Client: The target is ubiquitin-like protein 5 from Chromadorea, with this sequence: MASQTQGIQQLLAAEKRAAEKINEARKRKNQHLSPSEASKPLFSDRFRRVPKPVKMIEVTVNDRLGKKVRVKCNPNDTIGDLKKLIAAQTGTRHEKIVLKKWYVIYKDHITLMDYEIHDGFNFELYYQ

The starting design is a 75-residue minibinder: SDDDDDDEEDDAEIDRLAAELRKLIRENGGSDFMENLKGPDAKEPREKFDEIVERFNKFDNAKATRRLQRILQAL

Backbone model:
Amino acid sequence: MASQTQGIQQLLAAEKRAAEKINEARKRKNQHLSPSEASKPLFSDRFRRVPKPVKMIEVTVNDRLGKKVRVKCNPNDTIGDLKKLIAAQTGTRHEKIVLKKWYVIYKDHITLMDYEIHDGFNFELYYQ
Amino acid sequence: SDDDDDDEEDDAEIDRLAAELRKLIRENGGSDFMENLKGPDAKEPREKFDEIVERFNKFDNAKATRRLQRILQAL
């Protein structure tokens, strides 16, 4: 189980790094500025979008049949990213997954960190 | 940033919705609210609660989620 999702986590990290590199290259090409001027404003404000070296967390996901799945994820991952990790472990499509807790439905583009989801958090898994 | 107008409108709606939820809780047992919703006589307050939760879930931000959870955790 863990080795299966390890490849998915590496792929997600690579996608995030590739998107960052594309955005950086596009900005430098468009501005035609000296590298020092172009990088200083980006350094202070825009590097917040770069994944920081944060510790991975582990969440659990219970389905309606009582099956529990443990998933290692990055707090900077979105709920959508987490659904992709869950789908890889459960053999389902991530688009079909709905994550809930108590009365909250978690939205795909919001990060685990923004939701204040910490290590050991348990999601309720539903299918749409 | 120029997103202040959108955030201010969402904040106001979240505040109104939170006040509506707190009123419902006060009218239906306060700290016993969640237990009272499980009873067979709680059809109307349960339906109102479900509507409020649905409206919280329509916001596209974590702020609405945290507000709802904090109100319920205070019970």

Where is the site?

Consultant: It is mostly loop, covering target residues K101 to K107, H109, I110, E116, I117 and F121, plus helical D114 and Y115. Every structure and binding effect here is computed rather than measured. The starting design has no reliable placement on the target, and serves as the parent until a variant beats it.

Client: Is L72I, in binder helix 4, an improvement or a regression?

Consultant: Neither; predicted binding is about on par, so the parent stays. The substitution trades one greasy side chain for its isomer, and neither design settles into a clear position.

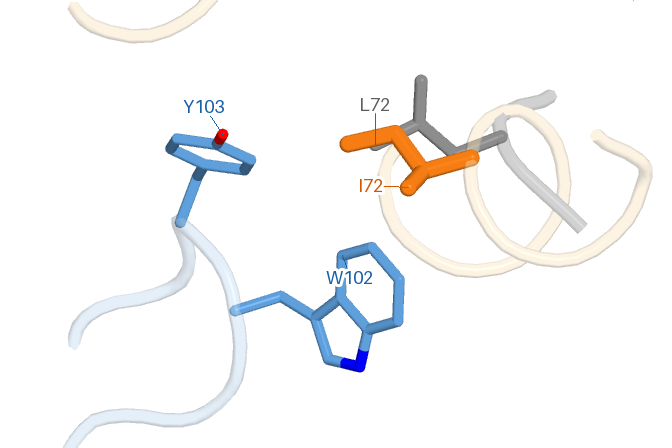
Binder substitution L72I near target W102 and Y103, with the old side chain gray, the new one orange and target residues blue, as in all close-ups. These views use one predicted model apiece and draw its polar contacts as dashes; the text goes by what most predictions agree on, which may be fewer bonds.

Client: Does D60N+T65I improve binding?

Consultant: No, predicted binding declines, and neither substitution is kept. The pair removes a charge from a binder loop and a hydroxyl from helix 4. With placement still uncertain, contacts cannot explain the drop.

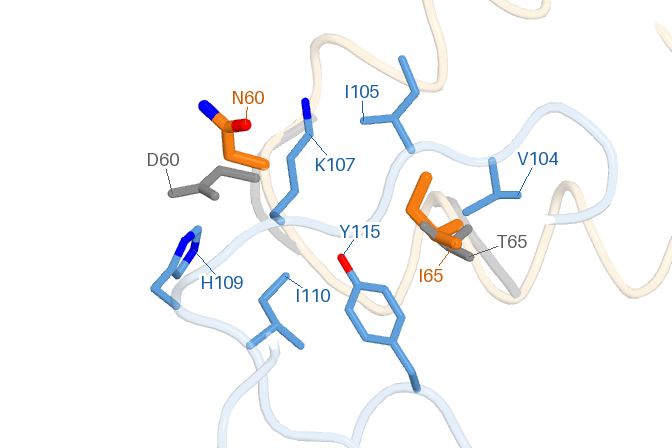
D60N+T65I, with target V104, I105, K107, H109, I110 and Y115.

Client: Which direction does binding move with D3S+L72H?

Consultant: Sharply upward in the predictions, and this becomes the parent. A defined complex appears, with binder H72 resting against target W102, while S3 in helix 1 makes no lasting contact. Histidine offers a flat, polar ring that may suit tryptophan's indole, but this variant alone cannot divide the credit.

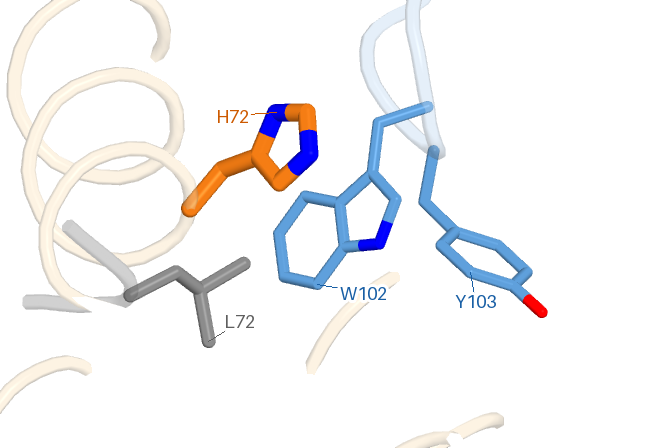
L72H, with target W102 and Y103.

Client: How does D50H change affinity?

Consultant: It probably raises it, by a clear predicted margin, and is carried forward. D50 in binder helix 3 has no steady partner, whereas H50 lies against target Y103. A ring likely covers that tyrosine better than a short, water-loving carboxylate.

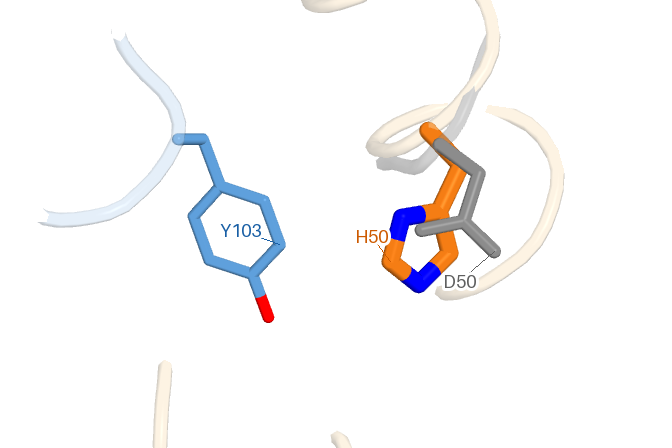
D50H, with target Y103.

Client: Would V53Y+D60S be worth keeping?

Consultant: No, predicted binding falls steeply. In the parent, V53 in helix 3 touches target Y103, and loop residue D60 leans on and hydrogen-bonds to target H109. The variant has no dependable placement. Tyrosine may crowd the valine's space, or serine may serve H109 poorly; the two effects are not separated.

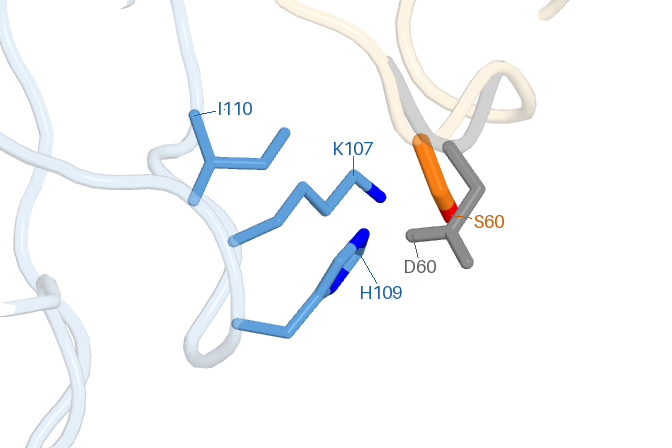
D60S laid onto the parent's pose, with target K107, H109 and I110.

Client: Is complex formation favored or disfavored by N57W?

Consultant: Strongly disfavored in the model, so N57 stays. This helix 3 asparagine hydrogen-bonds to the target backbone at Y103 and I105, touches I105, and bonds to K107 through its own backbone. Tryptophan preserves all of that except the bond to the I105 backbone. An amide can both donate and accept hydrogen bonds, while an indole only donates, which may explain the loss.

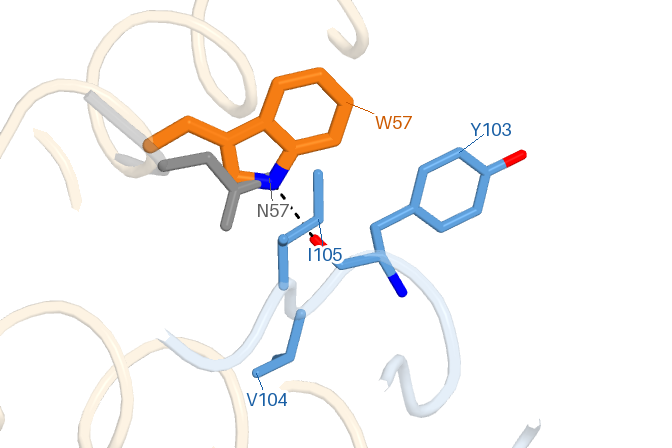
N57W, with target Y103, V104 and I105.

Client: Is T65G an improvement or a regression?

Consultant: A large predicted improvement, and it becomes the parent. T65 in helix 4 presses against target V104, Y106 and Y115; glycine only grazes V104 and Y115. Meanwhile binder Q69 gains contact with Y106 and a hydrogen bond to the Y115 backbone, though binder D60 gives up a hydrogen bond to H109 and binder A62 leaves Y115. Glycine usually costs helix stability, but removing the side chain here may let the helix sit more favorably.

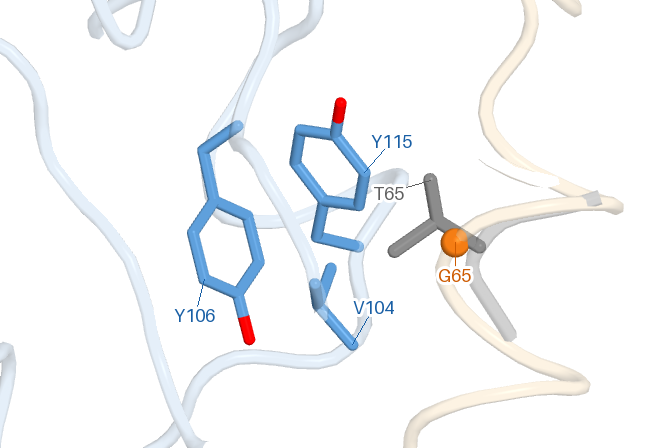
T65G, with target V104, Y106 and Y115.

Client: Does L68Y improve binding?

Consultant: No, modelled binding declines greatly, and the parent stands. L68 in helix 4 nestles against target W102 and V104. Tyrosine keeps both contacts and adds a hydrogen bond to the W102 backbone, but binder Q69 moves from target Y106 to F121. The larger ring may disturb the helix's fit by more than the new bond repays.

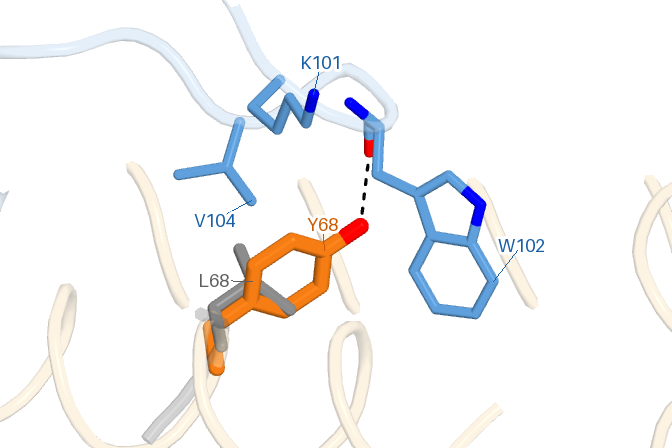
L68Y, with the parent laid onto the new pose, and target K101, W102 and V104.

Client: Which way does binding move with M34E+F59W?

Consultant: Far downward in the predictions, so both are dropped. M34 in helix 2 covers target W102 and Y103, and loop residue F59 brushes target K107. Neither replacement holds a contact, and the binder shifts, losing H50 against Y103, Q69 against Y106 and D60's backbone bond to H109. A charge is plausibly a poor substitute for methionine beside aromatic rings, though W59 may also contribute.

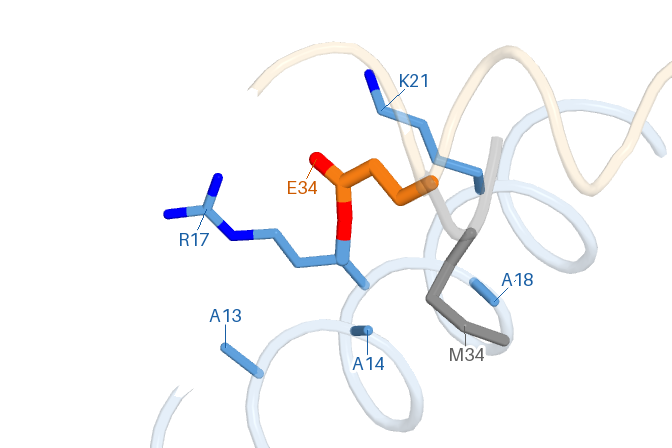
M34E, with the parent laid onto the new pose, and target A13, A14, R17, A18 and K21.

Client: How does L68F+L75Y change affinity?

Consultant: It probably lowers it a great deal, and the parent is unchanged. F68 still meets target W102 and V104, but Y75, at the binder's tip, loses leucine's contact with W102. The binder shifts, H50 leaves Y103, and Q69 loses both Y106 and its bond to Y115. Together with L68Y, this suggests aromatic bulk fits poorly at 68, although L75Y could share the blame.

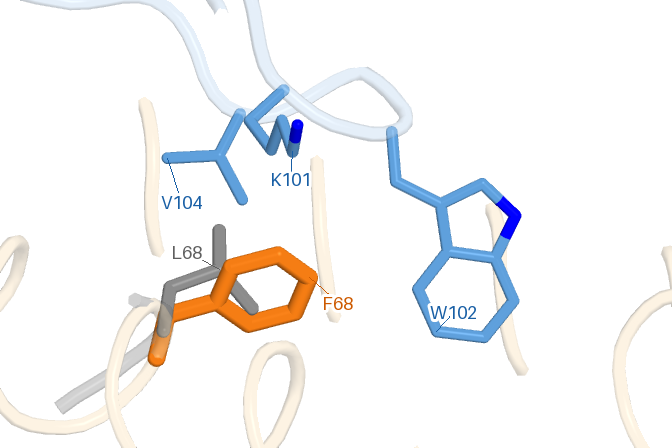
L68F, with the parent laid onto the new pose, and target K101, W102 and V104.

Client: Would N57A+R66K be worth keeping?

Consultant: No, predicted binding is far weaker. The binder's position becomes uncertain. Alanine cannot make N57's side-chain bonds to the target backbone. R66 in helix 4 bonds to the target's D114 backbone, lies against Y115 and E116, and forms a salt bridge with E116. Lysine keeps the charge but lacks arginine's broad hydrogen-bonding group, so either substitution could be responsible.

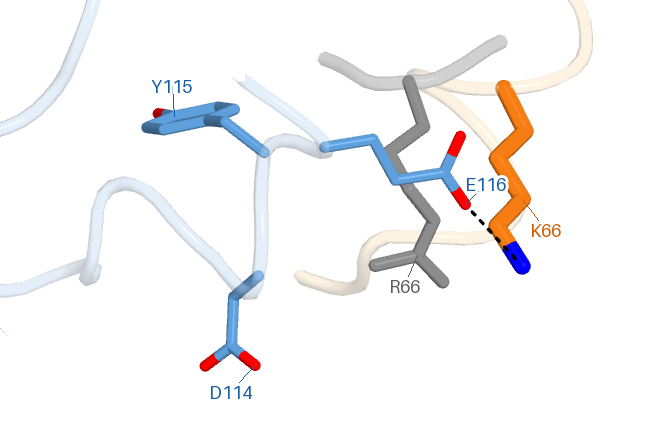
R66K, with target D114, Y115 and E116.

Client: Is complex formation favored or disfavored by D60L?

Consultant: Heavily disfavored in the predictions, so D60 remains. In the parent it touches target H109 and bonds to it through the binder backbone; with leucine, no clear docking survives. Leucine could in principle make that same bond, so the contacts leave this unexplained. Aspartate may help shape the binder loop.

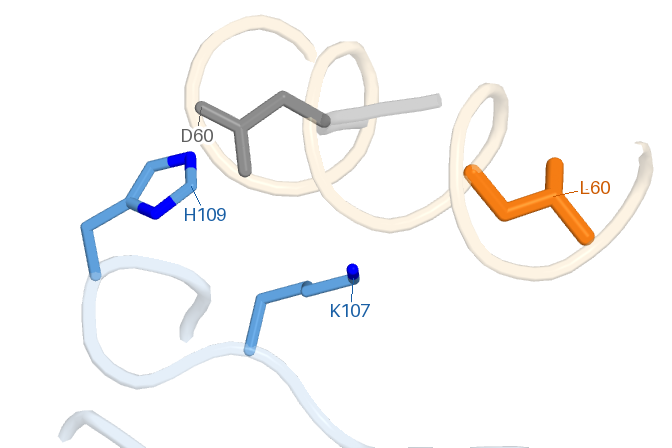
D60L laid onto the parent's pose, with target K107 and H109.

Client: Is N57Y an improvement or a regression?

Consultant: A large predicted regression, and it is set aside. Asparagine's bonds along target Y103, I105 and K107 give way to an uncertain placement. As with tryptophan, a bulky ring seems unable to replace a small amide fitted to the target backbone.

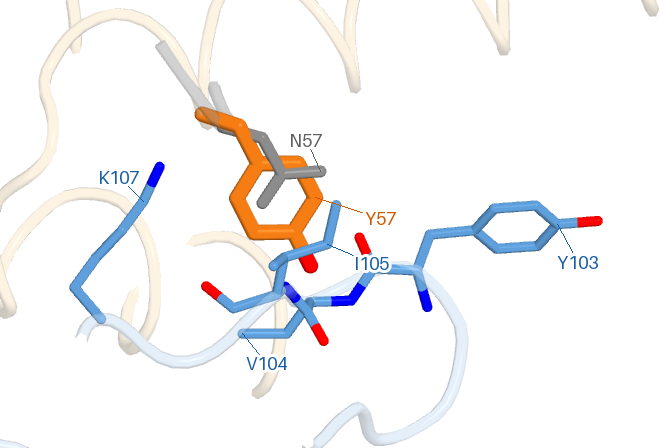
N57Y laid onto the parent's pose, with target Y103, V104, I105 and K107.

Client: Does G65V improve binding?

Consultant: No, computed binding declines sharply, so glycine stays. Valine makes fuller contact with target V104 and Y115, reaches Y106, and binder A62 regains Y115. Yet binder Q69 loses Y106 and its bond to the Y115 backbone. This resembles the arrangement with threonine, suggesting that a branched side chain here keeps Q69 from its partners.

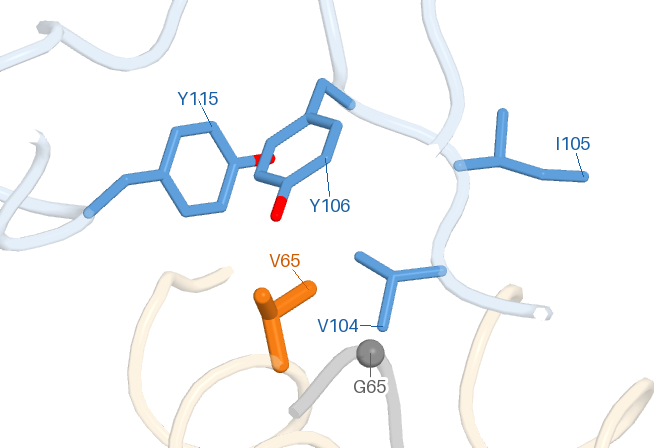
G65V, with target V104, I105, Y106 and Y115.

Client: Which direction does binding move with V53R+D60E?

Consultant: Steeply downward in the model, and neither is adopted. V53's contact with target Y103 and D60's with H109 give way to an unresolved position. Arginine puts a long, charged chain in a small hydrophobic residue's place, and glutamate keeps the charge but extends its reach. Either might spoil the fit.

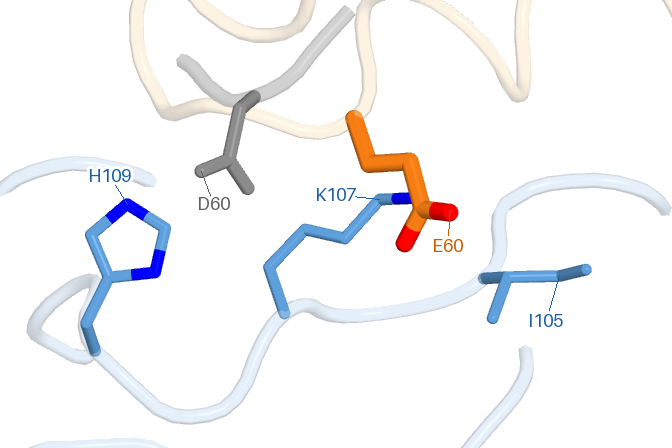
D60E laid onto the parent's pose, with target I105, K107 and H109.

Client: How does G65T+H72L change affinity?

Consultant: It probably lowers it greatly, and the parent holds. The parent has G65 skimming target V104 and Y115 and H72 against W102, whereas the variant cannot be placed with confidence. It differs only at 72 from the earlier D50H variant, which does dock with threonine at 65. That comparison points to H72 as important for settling the complex.

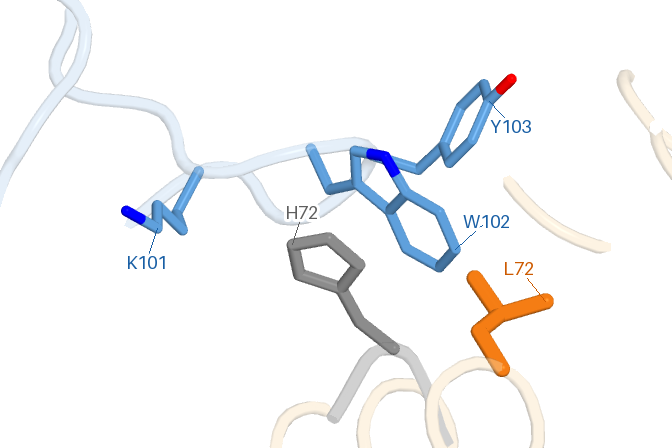
H72L, with target K101, W102 and Y103.

Client: Which design is best overall?

Consultant: The one carrying D3S+D50H+T65G+L72H. It is predicted to bind far better than the start, with a confidently modelled interface. Its sequence is: SDSDDDDEEDDAEIDRLAAELRKLIRENGGSDFMENLKGPDAKEPREKFHEIVERFNKFDNAKAGRRLQRIHQAL

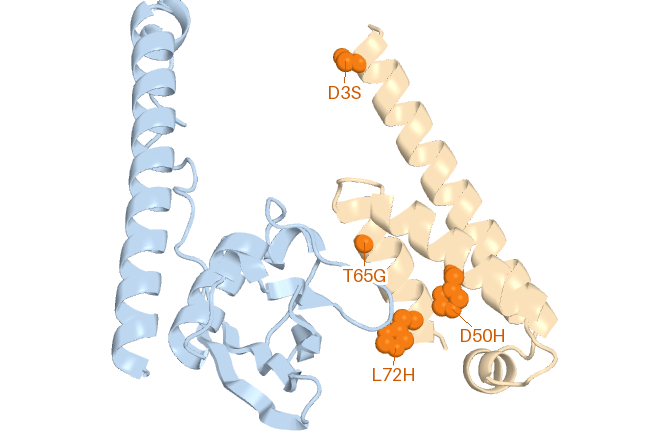
The final complex, with the target pale blue, the binder pale orange and side chains that differ from the start as orange spheres.

Client: What does this target want from a binder?

Consultant: The predictions favor covering target W102 and Y103. Binder M34 and F49 touch both, H50 and V53 meet Y103, and L68, H72 and L75 meet W102. Histidine suits 50 and 72, while leucine is preferred to aromatic rings at 68.

They also favor a small amide at binder 57 for the target's Y103 and I105 backbone, and aspartate at 60 beside target H109. Glycine at 65 appears to let binder Q69 engage target Y106 and the Y115 backbone. Nearby, binder A62 touches target D114, and binder R66 and R70 form salt bridges with target E116.

On these predictions, avoid large rings at 57 and 68, branched side chains at 65, and leucine at 60 or 72. Substitutions at 34, 53, 59, 66 and 75 fare badly only in pairs, so those warnings are less certain. An added contact is worth little if it costs a neighbor its place on the target.